Engineer: A lone tryptophan sits where strand meets helix on our target, coenzyme PQQ synthesis protein D (PqqD) from Actinomycetes.

The target sequence is: METFLRSELELAVTEYGAVLLDLRDGQYWQLSRTAARVVQALRDGRGRDGAVADLTSHFDVAVERARQDVDTLLDELRSAGLAVR

The starting nanobody is: QVQLVESGGGLVQAGGSLRLSCAASRRTDSIYTMAWFRQAPGKEREFVAKIEWSDGSTTYGDSVKGRFTISRDKGKNTVYLQMDSLKPEDTAVYYCAATERSRSGLFIRIYGYWGQGTQVTVSS

Modelled complex:
Amino acid sequence: METFLRSELELAVTEYGAVLLDLRDGQYWQLSRTAARVVQALRDGRGRDGAVADLTSHFDVAVERARQDVDTLLDELRSAGLAVR
Amino acid sequence: QVQLVESGGGLVQAGGSLRLSCAASRRTDSIYTMAWFRQAPGKEREFVAKIEWSDGSTTYGDSVKGRFTISRDKGKNTVYLQMDSLKPEDTAVYYCAATERSRSGLFIRIYGYWGQGTQVTVSS
Repeated sequence: METFLRSELELAVTEYGAVLLDLRDGQYWQLSRTAARVVQALRDGRGRDGAVADLTSHFDVAVERARQDVDTLLDELRSAGLAVR
Repeated sequence: QVQLVESGGGLVQAGGSLRLSCAASRRTDSIYTMAWFRQAPGKEREFVAKIEWSDGSTTYGDSVKGRFTISRDKGKNTVYLQMDSLKPEDTAVYYCAATERSRSGLFIRIYGYWGQGTQVTVSS
């Protein structure tokens, strides 16, 4: 079952990561470069596996570590009301 | 959830001083920045001061610079606003706000938590 970003989110890529704006209530989020890559993969429809691939491609991390980081971030996005499933 | 509780507001004469406190109900290791804002009747909310939780760096709004001092006590999960040389223009409801970093540190909820506010009234 794939994780999806919630609708009504605006993402702006920055020099240091990204900014995510919740259009429903105006809540503002600052994302690290790692989190920005994961959110972009989800937005592009590449899912968890695409996010893991992005992290291993753009950072010097082992695949198992990248999986753990992605799963942790997905849990945090769900808890913040930014992702479904 | 972080709950913020302000205290220390009241009535004070112009030229006087007042100290506000804002206690966070939970964990300080997730707080990134704490700040004070204020809102006078019929006016937009105004930034007053902020403090970075880790290193204590401070930033002040122009209207309060030199008169107000923000500080924190990490052990008590508390931020303070020392207000000196108070003017009638400082009359407002003062709000505490917090920016929380996620447990992983990968993203930050910018001013996602607010107190209910404490009234400060400065008489001439």

How do they meet?

Analyst: All structures and binding effects here are model predictions, with no assay behind them. Numbering is sequential along each chain, so residues from 99 upward are the binder's, all in its CDR3 loop. L106, I108 and I110 pair backbone to backbone with target S32, Q30 and Y28. F107 and R109 lie against the tryptophan, W29, while S102, R103 and S104 hydrogen-bond to target E76. Each round is compared with the template, the best design so far.

Engineer: True or false: the swap S104A should favor binding.

Analyst: False; it is predicted to disfavor it. S104 bonds to target E76 through both backbone and side chain. The variant has no reliable pose, but losing a hydroxyl suited to that carboxylate is a plausible cause.

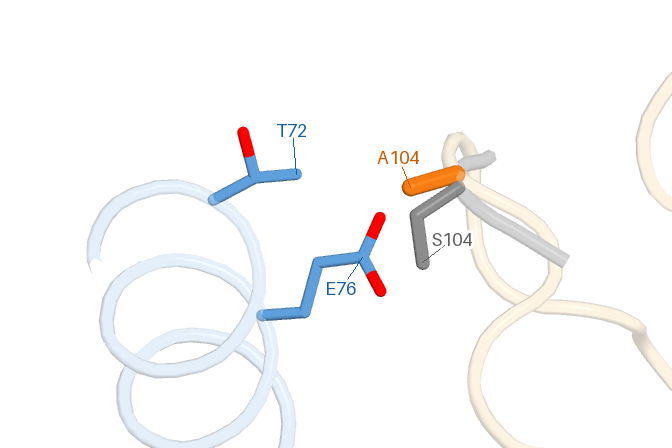
S104A is shown near target T72 and E76, with the old side chain gray, the new one orange and target residues blue. The close-ups each come from a single predicted structure, whose polar contacts are dashed; the description keeps to bonds found in a majority of the models.

Engineer: Could L106A with I110T weaken the interaction?

Analyst: Yes, weakening is expected. L106 rests against target T34 and L73, and I110 against Y28 and Q30. Smaller side chains probably cover less of those surfaces, though the variant's placement is uncertain and neither swap is isolated.

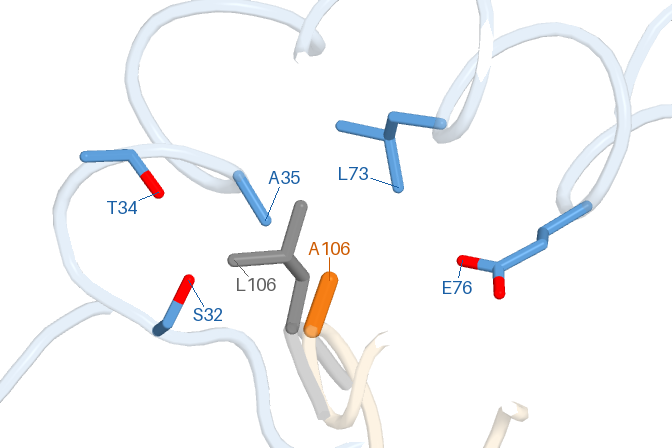
L106A is shown with target S32, T34 and L73.

Engineer: Does a variant with F107Y, I110V and G112D hold on more tightly?

Analyst: Seemingly not; its predicted grip loosens. F107 sits among target W29, L31, L73 and E76, a largely nonpolar patch that may resist a hydroxyl. Valine also trims position 110, and aspartate adds charge where glycine grazes target Q27. With no dependable pose, the blame stays unassigned.

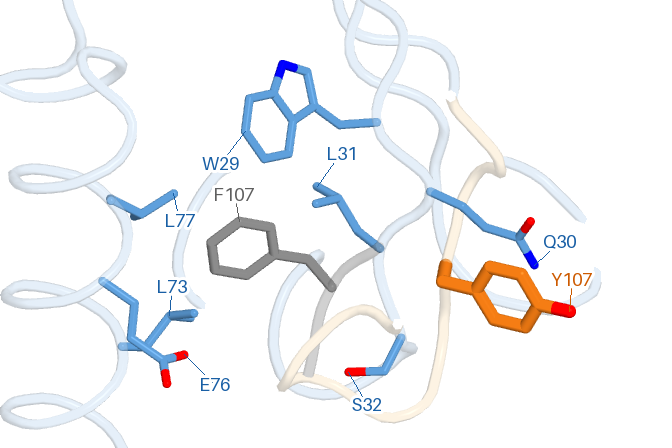
F107Y is overlaid on the earlier pose, near target W29, L31 and L73.

Engineer: Rank L106Y plus F107Y against the template: which should bind more strongly?

Analyst: The template, by prediction. Both swaps bring hydroxyls to positions touching target L73, and 106 also grows. Burying polar groups may be costly, but the new contacts are unresolved.

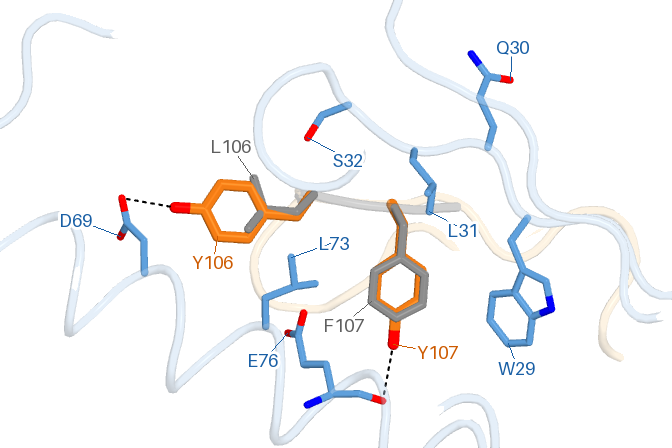
L106Y and F107Y appear with target W29, S32 and L73.

Engineer: Suppose someone swaps in R103P and F107L. Is that an upgrade?

Analyst: Yes, a large predicted upgrade, and this becomes the template. L107 keeps target W29, L73 and E76, trading L31 for L77. P103 loses arginine's backbone bond to E76 and only brushes it, while L106 loses a bond to target S32 but keeps the backbone pairing. Leucine may fit the helix better, or proline may stiffen the loop usefully; their shares cannot be separated.

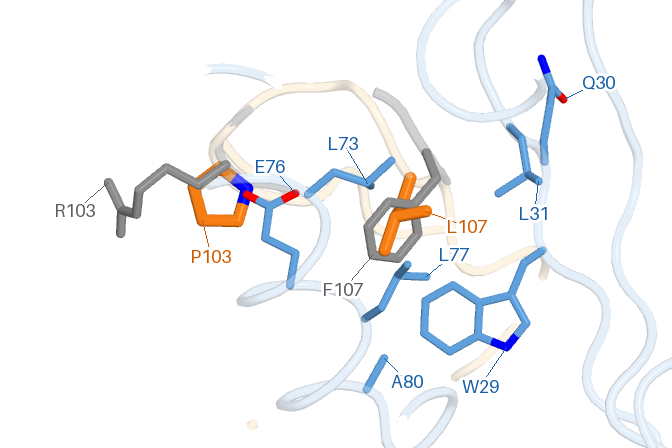
F107L and R103P appear with target W29, L73, E76 and L77.

Engineer: True or false: S102T should favor binding.

Analyst: False; predicted binding is about the same, so the template keeps serine. Both residues touch target E76 and hydrogen-bond to it, consistent with their shared hydroxyl doing the work.

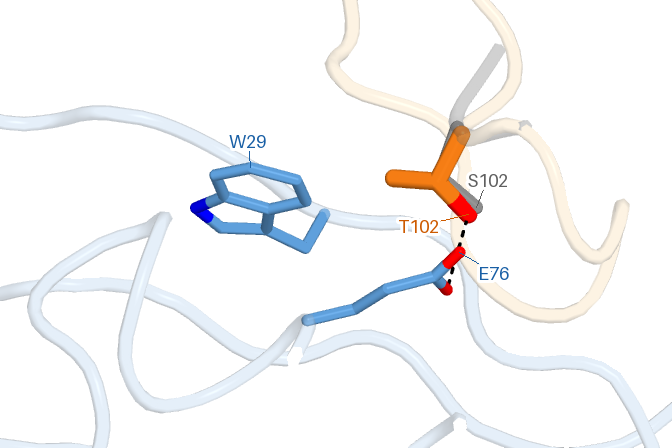
S102T is shown with target W29 and E76.

Engineer: Could L106A with G112I weaken the interaction?

Analyst: Yes, it likely does in the model. A106 keeps the backbone pairing with target S32 but no longer reaches T34 or L73. I112 makes no lasting contact, where glycine skims target Q27. The lost packing is a reasonable suspect, though either swap could contribute.

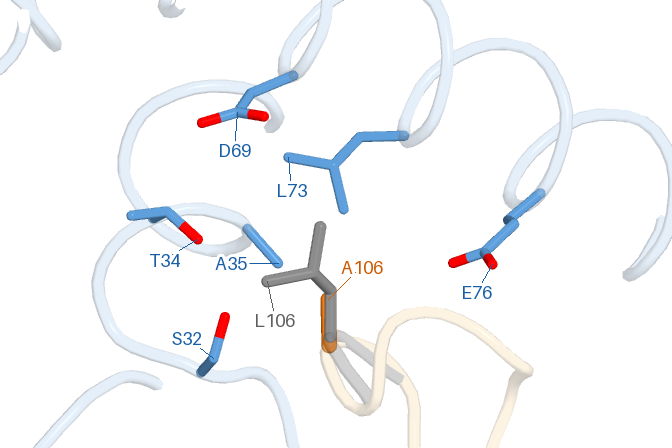
L106A is shown beside target S32, T34 and L73.

Engineer: Does the I108V variant hold on more tightly?

Analyst: Seemingly not; its computed grip stays similar, and isoleucine stays. Valine preserves both the backbone pairing and the packing with target Q30, so isoleucine's extra carbon appears dispensable.

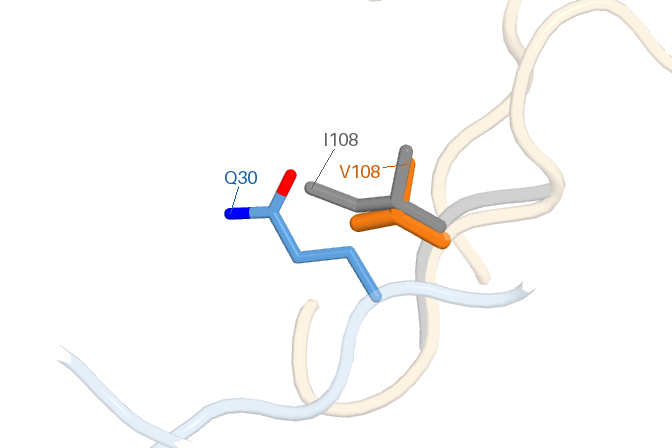
I108V is shown against target Q30.

Engineer: Rank G112Y against the template.

Analyst: The template is predicted to bind far more strongly. Glycine and tyrosine both just graze target Q27, so contacts don't explain it. The loop may need glycine's small size or backbone freedom, which would also fit the losing rounds containing aspartate and isoleucine here.

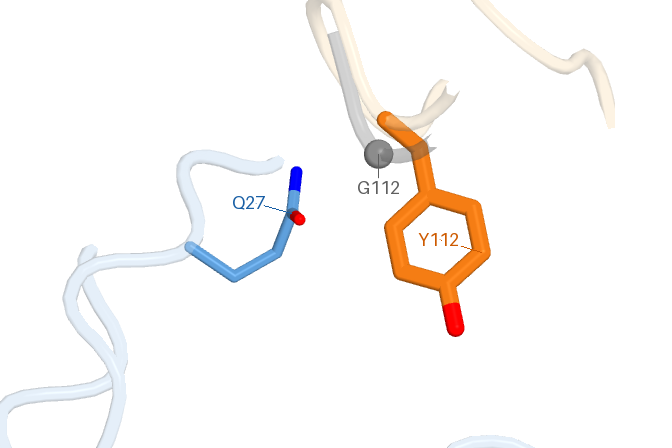
G112Y is shown near target Q27.

Engineer: Suppose L106F goes in. Is that an upgrade?

Analyst: Yes, a predicted upgrade, and it joins the template. Phenylalanine keeps leucine's contacts with target S32, T34 and L73 and adds D69 and T72. The broader ring probably helps by covering more of the helix surface.

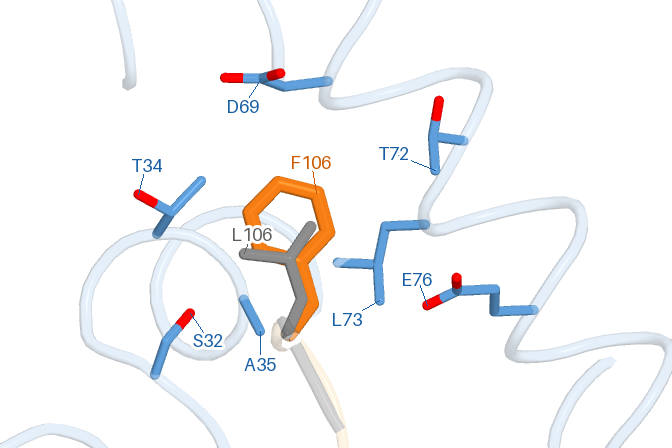
L106F appears with target T34, D69, T72 and L73.

Engineer: True or false: F106L with L107E should favor binding.

Analyst: False; it is expected to disfavor binding heavily, and no clear pose emerges. Returning to leucine undoes the previous gain, while glutamate puts a negative charge where L107 meets target W29, L73, L77 and the acidic E76. Both burial and repulsion could count against it.

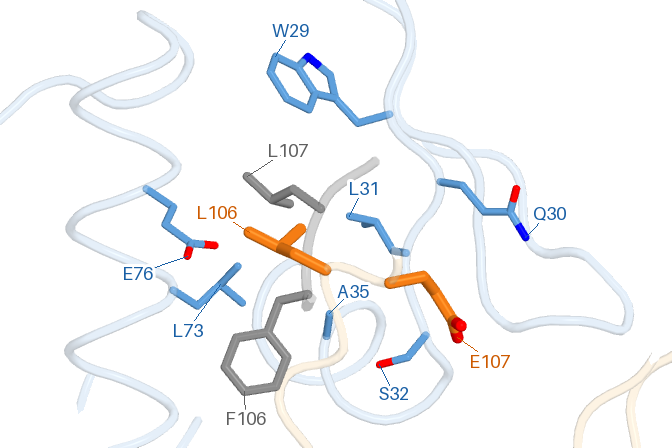
F106L and L107E appear with target W29, L73 and E76.

Engineer: Could S102H, P103T and L107Y together weaken the interaction?

Analyst: Yes, sharply, in the prediction. Histidine replaces the hydroxyl that bonds to target E76, threonine removes proline's constraint, and tyrosine brings bulk and polarity to leucine's patch. Any could matter, since the variant cannot be placed reliably.

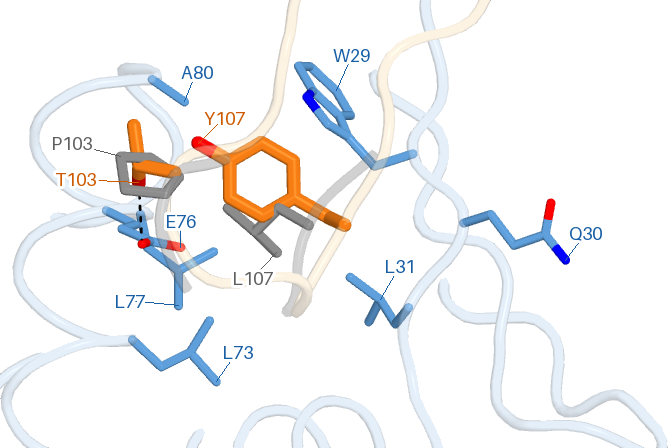
L107Y and P103T appear with target W29, E76 and L77.

Engineer: Does a variant with T99S, R101I and S102T hold on more tightly?

Analyst: Seemingly yes; the modelled grip tightens, and all three enter the template. Positions 99 and 101 have no stable target contact before or after. T102 keeps the hydrogen bond to target E76 and also leans against it, while L107 gains target L31. Since S102T alone is neutral in an earlier template, an indirect effect on loop shape is plausible, but no single swap earns the credit.

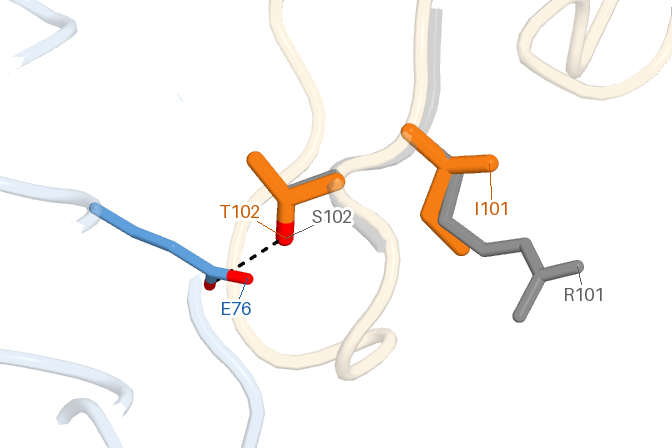
S102T and R101I are shown with target E76.

Engineer: Rank F106P, L107F and Y111L together against the template.

Analyst: The template binds far more strongly in the model, and the variant's position is uncertain. Proline removes both the aromatic ring and the backbone NH at 106, which may disrupt pairing with target S32. Phenylalanine enlarges 107 beside target W29, and Y111 has only a glancing contact with target Q27 to lose. The effects are entangled.

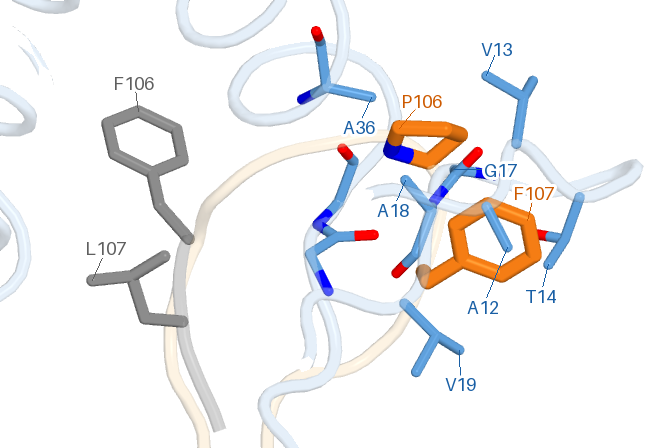
L107F and F106P are overlaid on the earlier pose, with target V19, L31, S32 and A36.

Engineer: Suppose someone swaps in P103Y and R109N. An upgrade?

Analyst: No, a large predicted downgrade, without a trustworthy pose. P103 hardly meets target E76, so replacing it may act through loop shape. R109 lies along target Q27 and W29, and asparagine may be too short to do likewise.

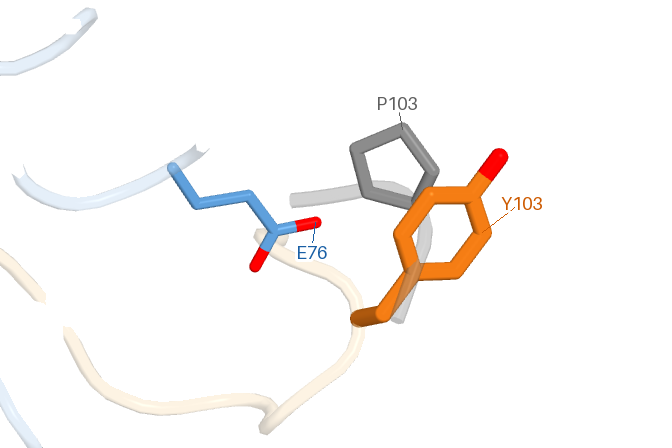
P103Y is overlaid on the earlier pose beside target E76.

Engineer: True or false: P103L, F106E and R109E should favor binding.

Analyst: False; predicted binding falls steeply. The proline goes, and glutamates replace both the ring beside target D69 and L73 and the arginine against W29. Added negative charge probably suits this partly nonpolar, partly acidic site poorly, though the new contacts are unknown.

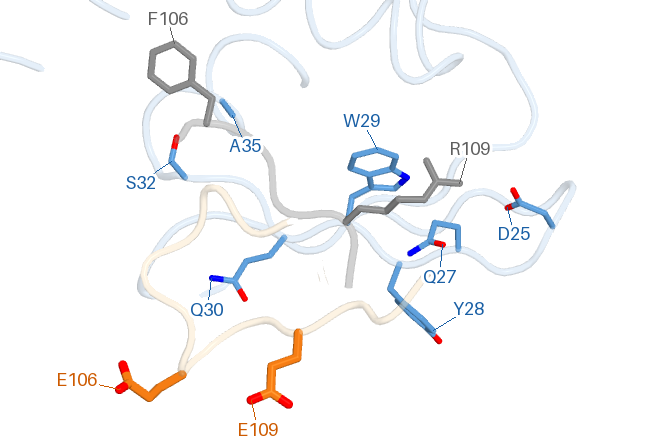
F106E and R109E are overlaid on the earlier pose, with target Q27, W29 and S32.

Engineer: Could P103A, F106S and I108H weaken the interaction?

Analyst: Yes, severe weakening is expected, with no settled pose. Serine is probably too small to cover target T34, D69, T72 and L73 as F106 does. Alanine frees the backbone at 103, and histidine replaces a branched, strand-favoring residue against target Q30. Each may contribute.

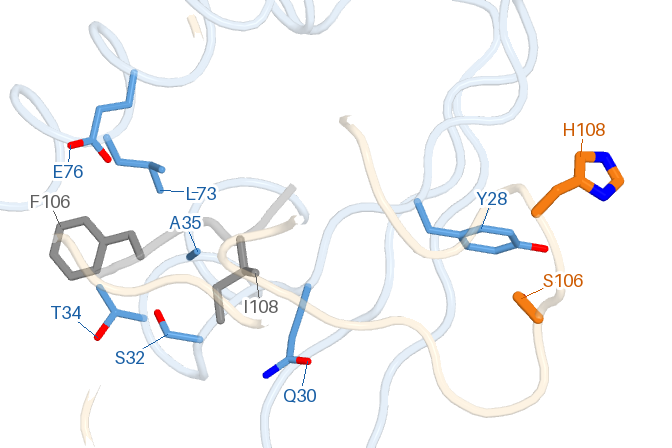
F106S and I108H appear with target Q30, S32, T34 and L73.

Engineer: Which design comes out best overall?

Analyst: The one carrying T99S, R101I, S102T, R103P, L106F and F107L. It is predicted to bind far better than the start, with a confidently modelled interface.

Its sequence is: QVQLVESGGGLVQAGGSLRLSCAASRRTDSIYTMAWFRQAPGKEREFVAKIEWSDGSTTYGDSVKGRFTISRDKGKNTVYLQMDSLKPEDTAVYYCAASEITPSGFLIRIYGYWGQGTQVTVSS

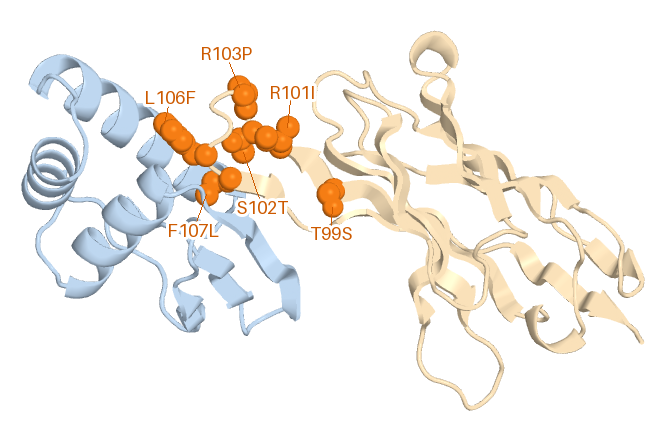
The whole final complex shows the target in pale blue, the binder in pale orange and side chains that differ from the start as orange spheres.

Engineer: What does this target want from a binder?

Analyst: The predictions favor a CDR3 that pairs its backbone at 106, 108 and 110 with target S32, Q30 and Y28, and lays nonpolar side chains alongside. Phenylalanine does best among those tried at 106, reaching target T34, D69, T72 and L73. Leucine at 107 fills the patch around target W29, L31, L73 and L77, although its gain comes jointly with proline at 103. Isoleucine or valine serves at 108, and the best design retains R109 against target Q27 and W29, and I110 against Y28 and Q30.

They also favor small hydroxyl side chains facing target E76, with serine or threonine at 102 and serine at 104, and they favor keeping glycine at 112. Alanine at 104 and tyrosine at 112 are disfavored on their own. Small, polar or proline replacements at 106, tyrosine or glutamate at 107, and loss of arginine at 109 also look worth avoiding, though that evidence comes only from combined swaps.